# Designing a minibinder against HycA

The target is formate hydrogenlyase regulatory protein HycA, from Enterobacterales.

Target sequence: MNLSELTEKANFIAGQQRVLRTHWNHYGNSLIQAITLSKASLHLTPTSGIDDGLAFWLFDHFLIRVTPEQAFNGHIFNYTVEARDEQTRVLIGRARLKDDGMLDDSININEREAVLNHFLNLISGIYTAIFQATTRGESLTLATLAQQHAAA

Starting binder: SMKKAIEKGIKILEKLEKRGKFKGLKEFIDALKEQLKTADEKEAKNLLDTLNMYLKFNPELKEEYEEEKRKQ

The predicted pose of the binder on its target:
């Protein structure tokens, strides 16, 4: 492979990485706007003190994160939950982003309402678990929440 | 105070919105202002976090925001 051929491949790779970063930025923008513009009280609050992912406090206790997978050229968003003063992070869902900006083959990441609905569907089991514990007067641990979410 | 901090951030965003380069910015500003009307200090901090997260996912806006902030 000569310098010219290698340069063409390098430029293509760099271009594809820019596309992924752009799509991630559009997704985050859509989700943050959708939550901020929502008239519904979801008790999700964006927080800026967390690493490179998106993060939202849920009822000021559970932390929902959306992070791109660590792999080079990764196309997966990981959805996780953790809780105050607990040291584990539990996977609650994954979504696959295509290079054309479609999430899970059906969601345009630039469409705020569709992005929000997709996100709420992924985390809805968490709301159900919290609601049930609250109505029963029971405490809720992250392990119990994760187990109930997986069973849904 | 957190109310003063988010008010300052909103003023910067309003200046940038007038430049006409940032789609959806007006709606975002209006939502922040509406929620700020009844916000306590904790809620105002949450709004500031929201603003900072929005900037994180809008690099061109963030660059102009920081430049305008330095003029203040």
């Amino acid at each position: 492979m000569n310098l010219s051929e290698l340069t063409e491949k390098a430029n293509f790779i760099a271009g594809q990485q820019r596309v992924l970063r752009t799509h991630w930025n559009h997704y985050g923008n859509s989700l943050i706007q959708a939550i901020t513009l929502s008239k519904a009280s979801l008790h999700l609050t964006p927080t800026s003190g967390i690493d490179d992912g998106l993060a939202f406090w849920l009822f000021d206790h559970f932390l929902i994160r959306v992070t791109p997978e660590q792999a080079f050229n990764g196309h997966i968003f990981n959805y996780t939950v953790e809780a105050r003063d607990e040291q584990t992070r539990v996977l609650i869902g994954r979504a696959r982003l295509k290079d054309d900006g479609m999430l899970d083959d059906s969601i345009n990441i630039n469409e705020r309402e569709a992005v929000l609905n997709h996100f709420l569907n992924l985390i809805s089991g968490i709301y159900t678990a919290i609601f049930q514990a609250t109505t029963r007067g029971e405490s809720l641990t992250l392990a119990t929440l994760a187990q109930q979410h997986a069973a849904a | 105070s957190m109310k003063k901090a988010i008010e300052k951030g909103i003023k910067i965003l309003e200046k940038l919105e007038k430049r006409g380069k940032f789609k959806g910015l007006k709606e975002f500003i209006d939502a922040l202002k509406e929620q700020l009307k009844t916000a306590d200090e904790k809620e105002a901090k949450n709004l500031l976090d929201t603003l900072n997260m929005y900037l994180k996912f809008n690099p061109e806006l963030k660059e102009e925001y920081e430049e305008e902030k330095r003029k203040q």

Every structure and binding effect here is a computed prediction, and none is measured.

## Helix 3 and its surroundings

Problem: Up, down or flat: how does the binder change p.Met53His/p.Phe57Asp affect predicted binding?

Solution: Sharply down. Binder Met53 and Phe57 both pack against target Ile32 and Leu54, and the variant has no reliable pose. Polar replacements probably suit this greasy patch poorly.

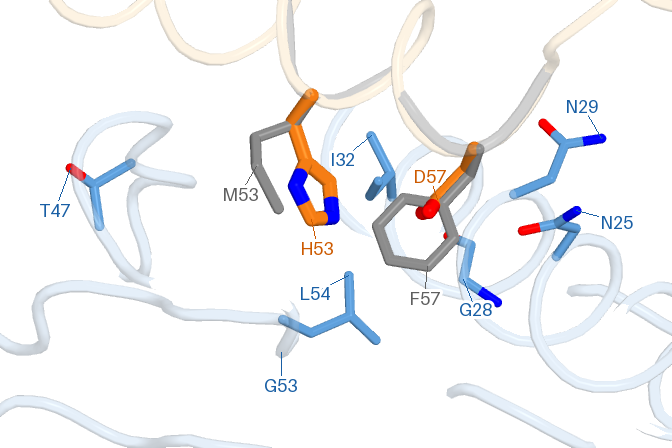
p.Met53His/p.Phe57Asp laid onto the earlier pose near target Ile32 and Leu54, with old side chains gray, new ones orange and target residues blue. These views use one predicted model apiece and draw its polar contacts as dashes; the text counts only contacts that most of the models share.

Problem: Rank p.Asp49Ala/p.Thr50Asn against the running best, still the starting binder: which is predicted to bind more strongly?

Solution: The running best, by far. Binder Asp49 hydrogen-bonds to target Ser48, while Thr50 rests on target Thr36 and Pro46. The variant cannot be placed confidently, and either change could be responsible.

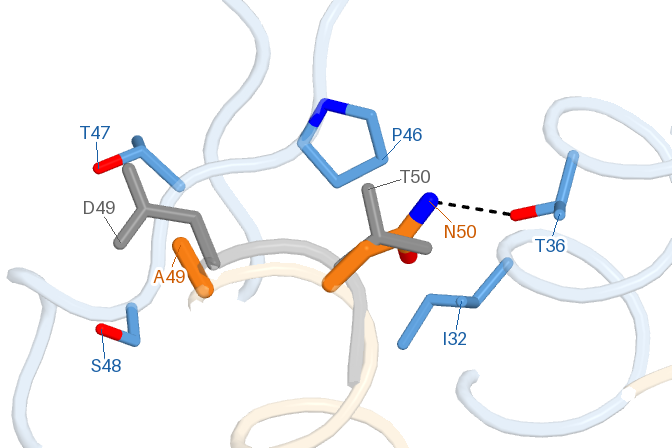
p.Asp49Ala/p.Thr50Asn beside target Thr36, Pro46 and Ser48.

Problem: How would you characterise the impact of p.Ile29Thr/p.Asn52Lys on the modelled bound state?

Solution: It is stabilised, and both changes carry forward. Binder Lys52 packs against target Ser48, which the shorter Asn52 only grazed, and binder Glu27 gains contact with target Leu37. Binder position 29 has no steady contact, though its contribution cannot be excluded.

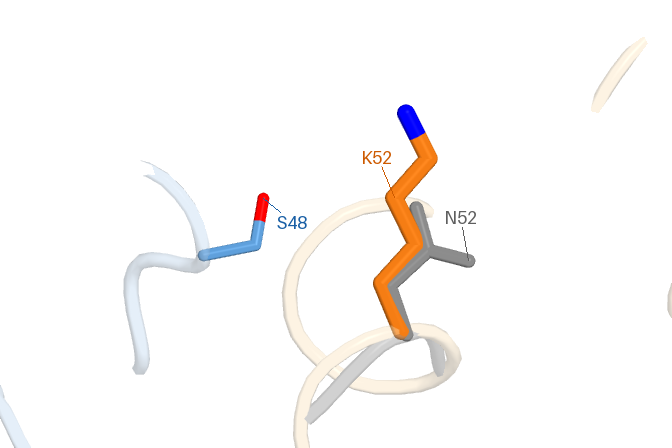
p.Asn52Lys beside target Ser48.

Problem: Does p.Phe57Asn send predicted binding up, down or nowhere?

Solution: Far down. Binder Asn57 hydrogen-bonds to target Asn29 and the Asn25 backbone, but loses the ring's packing on target Trp24, Ile32 and Leu54. Hydrogen bonds apparently cannot replace that nonpolar cover.

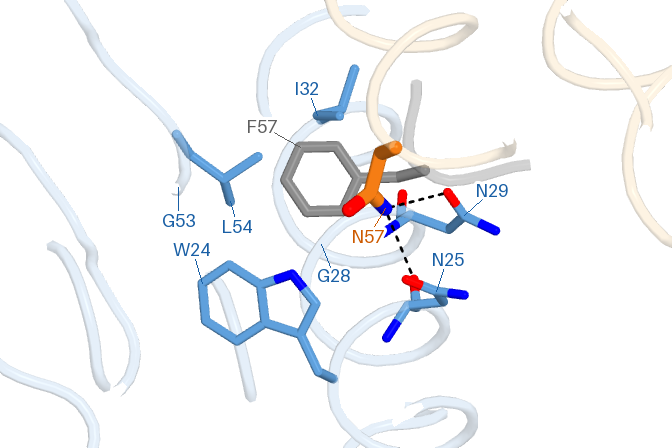
p.Phe57Asn among target Trp24, Asn25, Asn29, Ile32 and Leu54.

Problem: Which should bind more strongly, p.Phe28Tyr/p.Phe57Leu or the running best?

Solution: The running best, by a wide predicted margin. The variant alters binder Phe28, which rests on target Thr36, along with Phe57, and yields no dependable pose. Keeping both sites largely hydrophobic is apparently not enough.

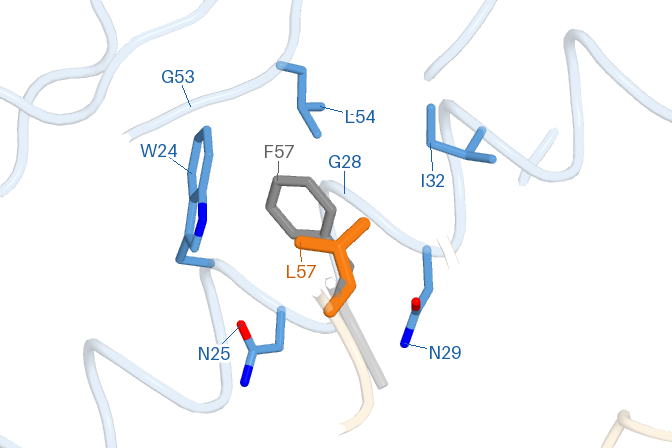
p.Phe57Leu near target Trp24, Ile32 and Leu54.

Problem: What does p.Tyr65Phe do to the modelled bound state?

Solution: It is essentially unaltered, so Tyr65 stays. Neither ring on binder helix 4 steadily touches the target, which probably makes the hydroxyl dispensable.

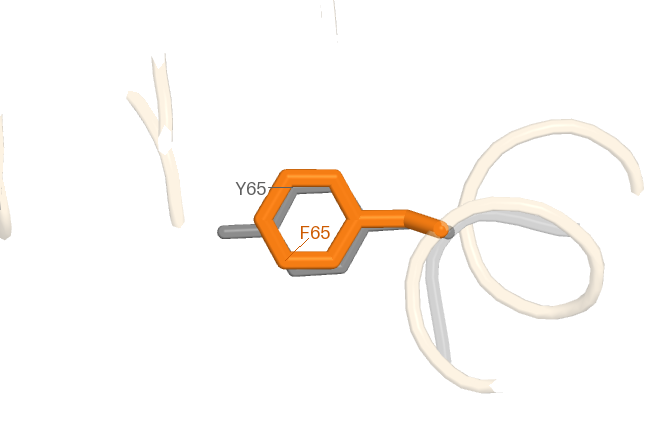
p.Tyr65Phe, with no target residue close enough to draw.

## Helices 2 and 3 along the target surface

Problem: Up, down or flat for predicted binding: p.Phe28Tyr/p.Asn46Asp/p.Tyr54Lys/p.Asn58Ser?

Solution: Down. Binder Lys54 and Ser58 hydrogen-bond to target Asn29, but Tyr54's packing on target Asn29, Ile32 and Gln33 disappears. Binder Tyr28 adds contact with target Gln33, and Asp46 stays on target Thr45. The missing ring is one plausible cause.

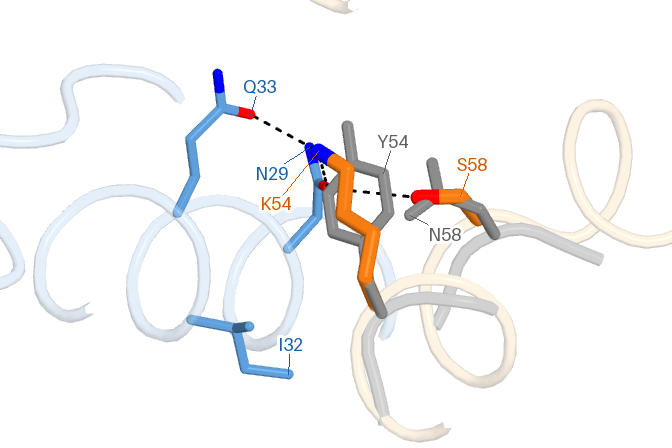
p.Tyr54Lys/p.Asn58Ser beside target Asn29, Ile32 and Gln33.

Problem: Rank p.Lys56Tyr against the running best for predicted binding.

Solution: They look equivalent, and Lys56 stays. Tyrosine gives up the hydrogen bond to the target's Gly53 backbone and only brushes target Asn25 and Asp52, suggesting that bond is not essential.

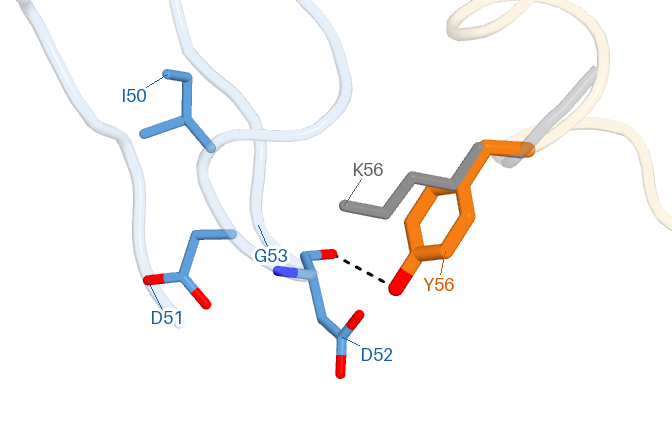
p.Lys56Tyr beside the target loop from Ile50 to Gly53.

Problem: How does p.Phe28Leu/p.Ala31Leu affect the modelled bound state?

Solution: It is strongly destabilised. Binder Leu31 packs on target Thr36 and Leu37, but Leu28 loses its hold on Thr36. Binder Gln35, Thr50 and Tyr54 also lose contacts, perhaps because the redistributed bulk shifts the helices.

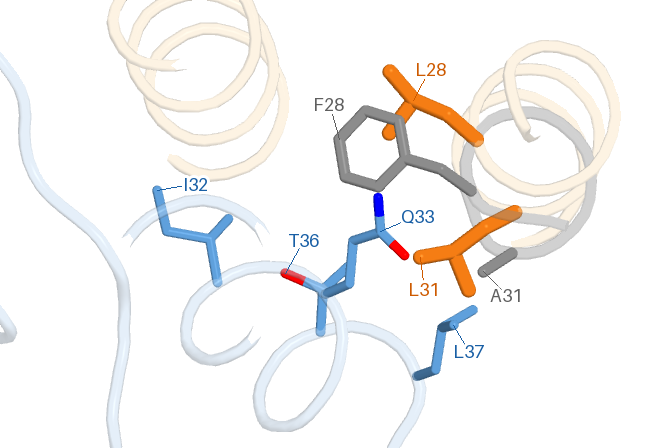
p.Phe28Leu/p.Ala31Leu near target Thr36 and Leu37.

Problem: Is predicted binding up, down or flat with p.Lys8Gln/p.Asn46Asp/p.Asp49Glu/p.Lys52Tyr?

Solution: Down. Binder Glu49 hydrogen-bonds to target Ser48 and its backbone, but Tyr52 scarcely reaches that serine. Binder Asp46 remains on target Thr45, and position 8 makes no steady contact. Added negative charge may be unwelcome near the target's acidic loop.

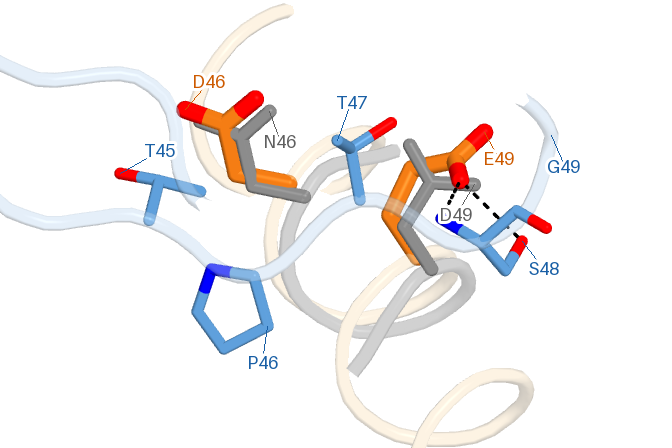
p.Asn46Asp/p.Asp49Glu along target Thr45 to Gly49.

Problem: Which is the stronger predicted binder, p.Glu27Arg/p.Met53Phe or the running best?

Solution: The running best, by far; the variant has no trustworthy pose. Binder Glu27 forms a salt bridge with target Arg112, which arginine would repel. A rigid ring may also crowd binder Met53's site by target Pro46 and Leu54.

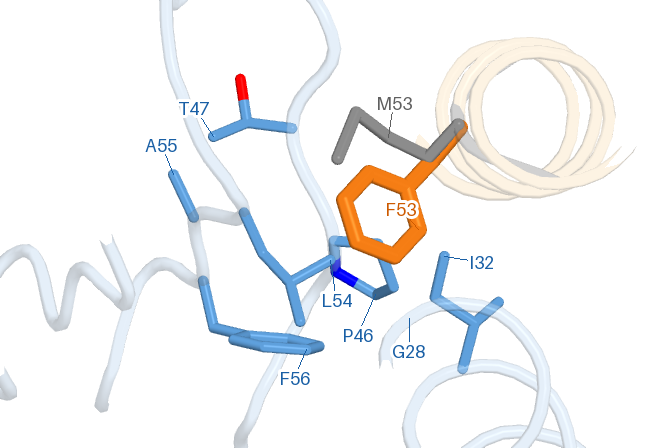
p.Met53Phe laid onto the earlier pose near target Ile32, Pro46 and Leu54.

Problem: What becomes of the modelled bound state with p.Lys23Arg/p.Glu27Asn/p.Lys42Arg/p.Lys56Glu?

Solution: It is severely destabilised, leaving no reliable pose. Binder Asn27 cannot form the salt bridge to target Arg112, and Glu56 would bring negative charge near target Asp51 and Asp52. The arginines, at sites by target Gln33 and Asp60, conserve charge and seem less suspect.

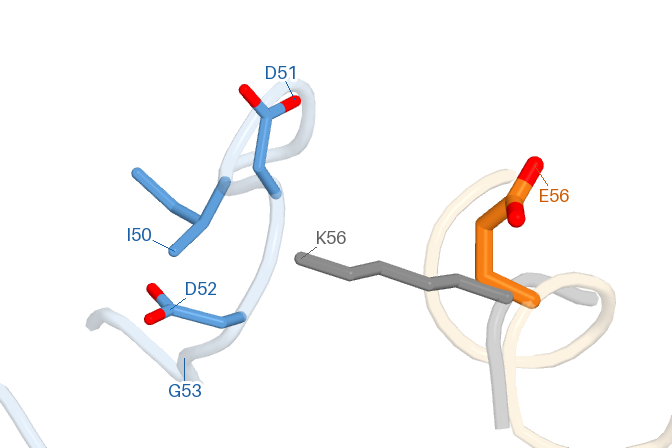
p.Lys56Glu near target Asp51, Asp52 and Gly53.

## Around target Asn29 and Ile32

Problem: Up, down or flat: what is predicted for binding with p.Asn58Arg?

Solution: Up, making this the running best. Binder Arg58 lies against target Asn29, which asparagine barely reached, so length probably helps. The binder's Gly24 backbone gains a hydrogen bond to target Gln33, while Tyr54 loses its own.

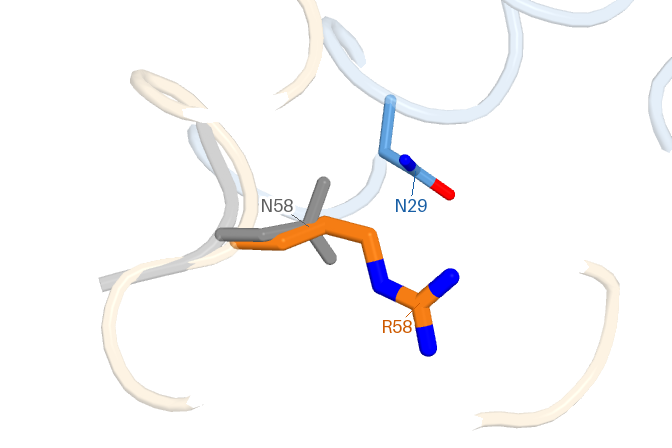
p.Asn58Arg beside target Asn29.

Problem: Rank p.Leu36Ile/p.Lys52Tyr/p.Met53Ala/p.Arg58Asn against the running best.

Solution: The running best is predicted to bind more strongly. Binder Ala53 loses methionine's packing on target Pro46 and Leu54, probably leaving a gap, and Tyr52 only skims target Ser48. Binder Asn58 undoes the previous gain despite hydrogen-bonding to target Asn29, while Ile36 makes no steady contact.

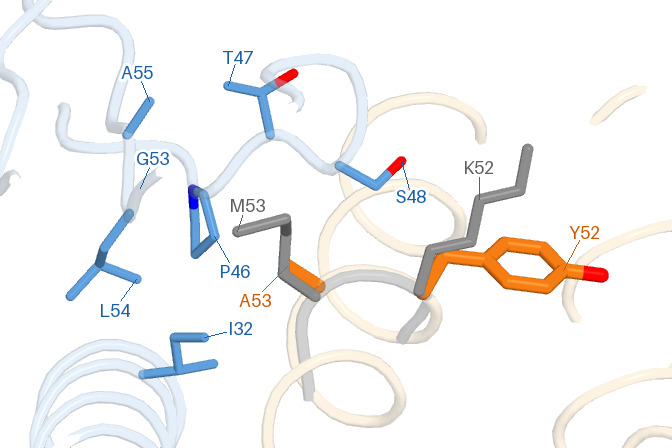
p.Lys52Tyr/p.Met53Ala near target Pro46, Ser48 and Leu54.

Problem: How would you characterise the modelled bound state after p.Gly24Asp/p.Lys42Arg/p.Met53Leu/p.Phe57Ile?

Solution: It is stabilised, and all these changes carry forward. Binder Leu53 and Ile57 both pack on target Ile32 and Leu54, keeping the patch covered even without the ring. Binder Asp24 adds a hydrogen bond to target Asn29, and Arg42 preserves the salt bridge to target Asp60. No single change can take the credit.

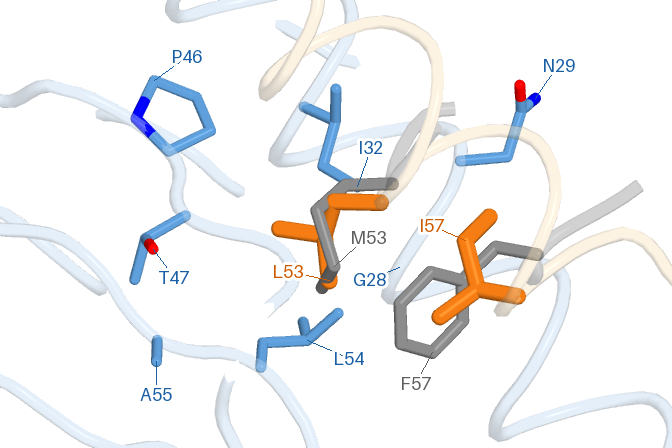
p.Met53Leu/p.Phe57Ile against target Ile32, Pro46 and Leu54.

Problem: Does predicted binding rise, fall or stay flat with p.Tyr54Asp/p.Ile57Val?

Solution: It falls. Binder Asp54 keeps a hydrogen bond to target Asn29 but loses tyrosine's packing, and Val57 no longer reaches target Ile32 or Leu54. Binder Asp24 also loses its hydrogen bonds. The shorter side chains probably leave the patch underfilled.

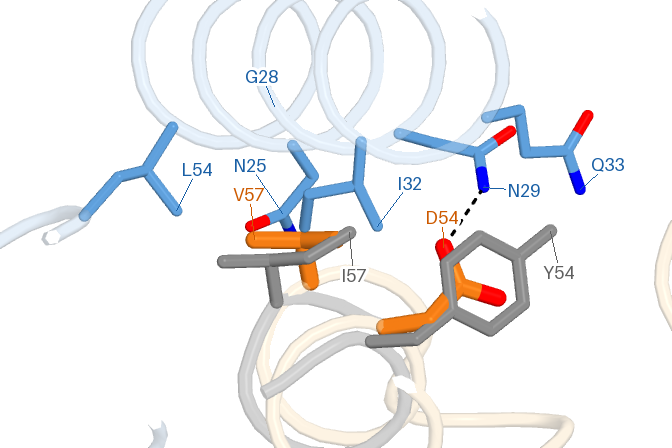
p.Tyr54Asp/p.Ile57Val near target Asn29, Ile32, Gln33 and Leu54.

Problem: Which should bind more strongly, p.Phe28Tyr alone or the running best?

Solution: The prediction favours the running best. Both rings pack on target Gln33 and Thr36, and binder Asp24 even gains a hydrogen bond to Gln33, so the contacts do not explain the decline.

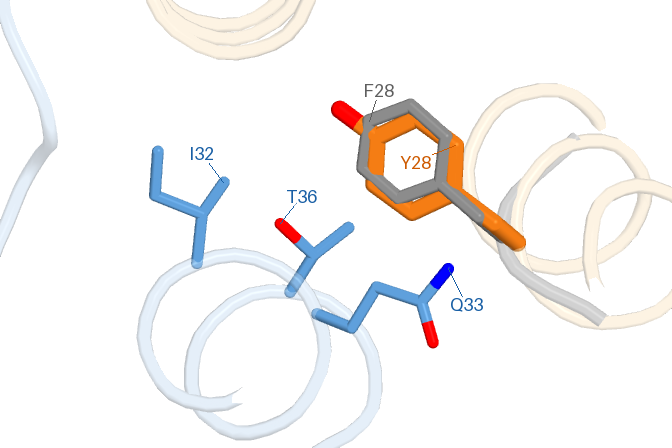
p.Phe28Tyr beside target Gln33 and Thr36.

Problem: What is the impact of p.Glu27Lys/p.Lys52Glu/p.Leu53Phe/p.Lys56Gly on the modelled bound state?

Solution: It is greatly destabilised, with no credible pose. Binder Lys27 reverses the charge facing target Arg112, and Glu52 does so by target Ser48. Binder Phe53 may crowd its site, while Gly56 removes the side chain that hydrogen-bonds to the target's loop backbone. The causes cannot be separated.

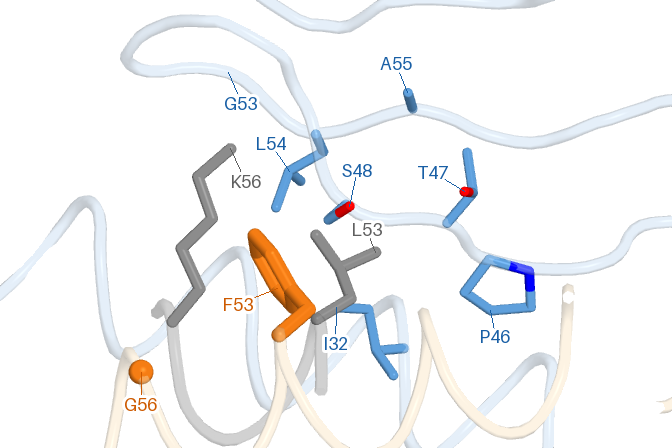
p.Leu53Phe/p.Lys56Gly near target Ile32, Pro46, Gly53 and Leu54.

## The whole interface

The best design is the one completed by p.Gly24Asp/p.Lys42Arg/p.Met53Leu/p.Phe57Ile, which also carries p.Ile29Thr/p.Asn52Lys/p.Asn58Arg. It has a confidently modelled interface and is predicted to bind far better than the start.

Final binder: SMKKAIEKGIKILEKLEKRGKFKDLKEFTDALKEQLKTADEREAKNLLDTLKLYLKIRPELKEEYEEEKRKQ

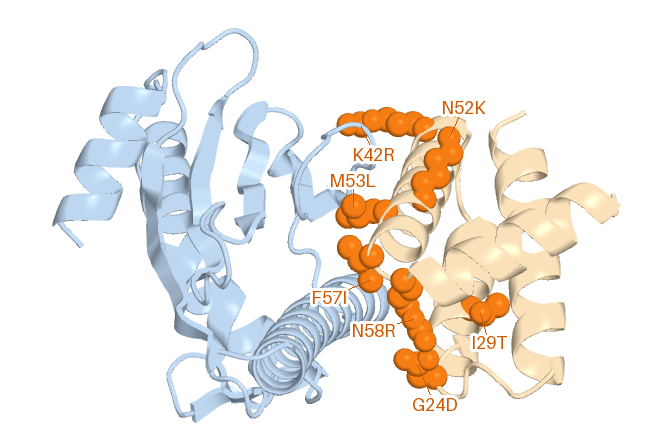
The final complex, with the target pale blue, the binder pale orange and side chains that differ from the start as orange spheres.

The predictions favour nonpolar cover over target Ile32, Pro46 and Leu54: leucine or methionine at binder position 53, and isoleucine or phenylalanine at 57. They also favour binder Tyr54 across target Asn29, Ile32 and Gln33, and Phe28 on target Thr36.

Around this core, the favoured binder has Arg58 and Asp24 at target Asn29, Lys52 and Asp49 at target Ser48, Glu27 opposite target Arg112, and a positive residue at 42 opposite target Asp60. Of these, only Arg58 is tested alone.

The predictions argue against trading core packing for hydrogen bonds, particularly at binder position 57, and against tyrosine at 28. More tentatively, since these changes come in groups, they disfavour rings or alanine at 53, losing the acid at 27, and adding negative charge near the target's Asp51 and Asp52.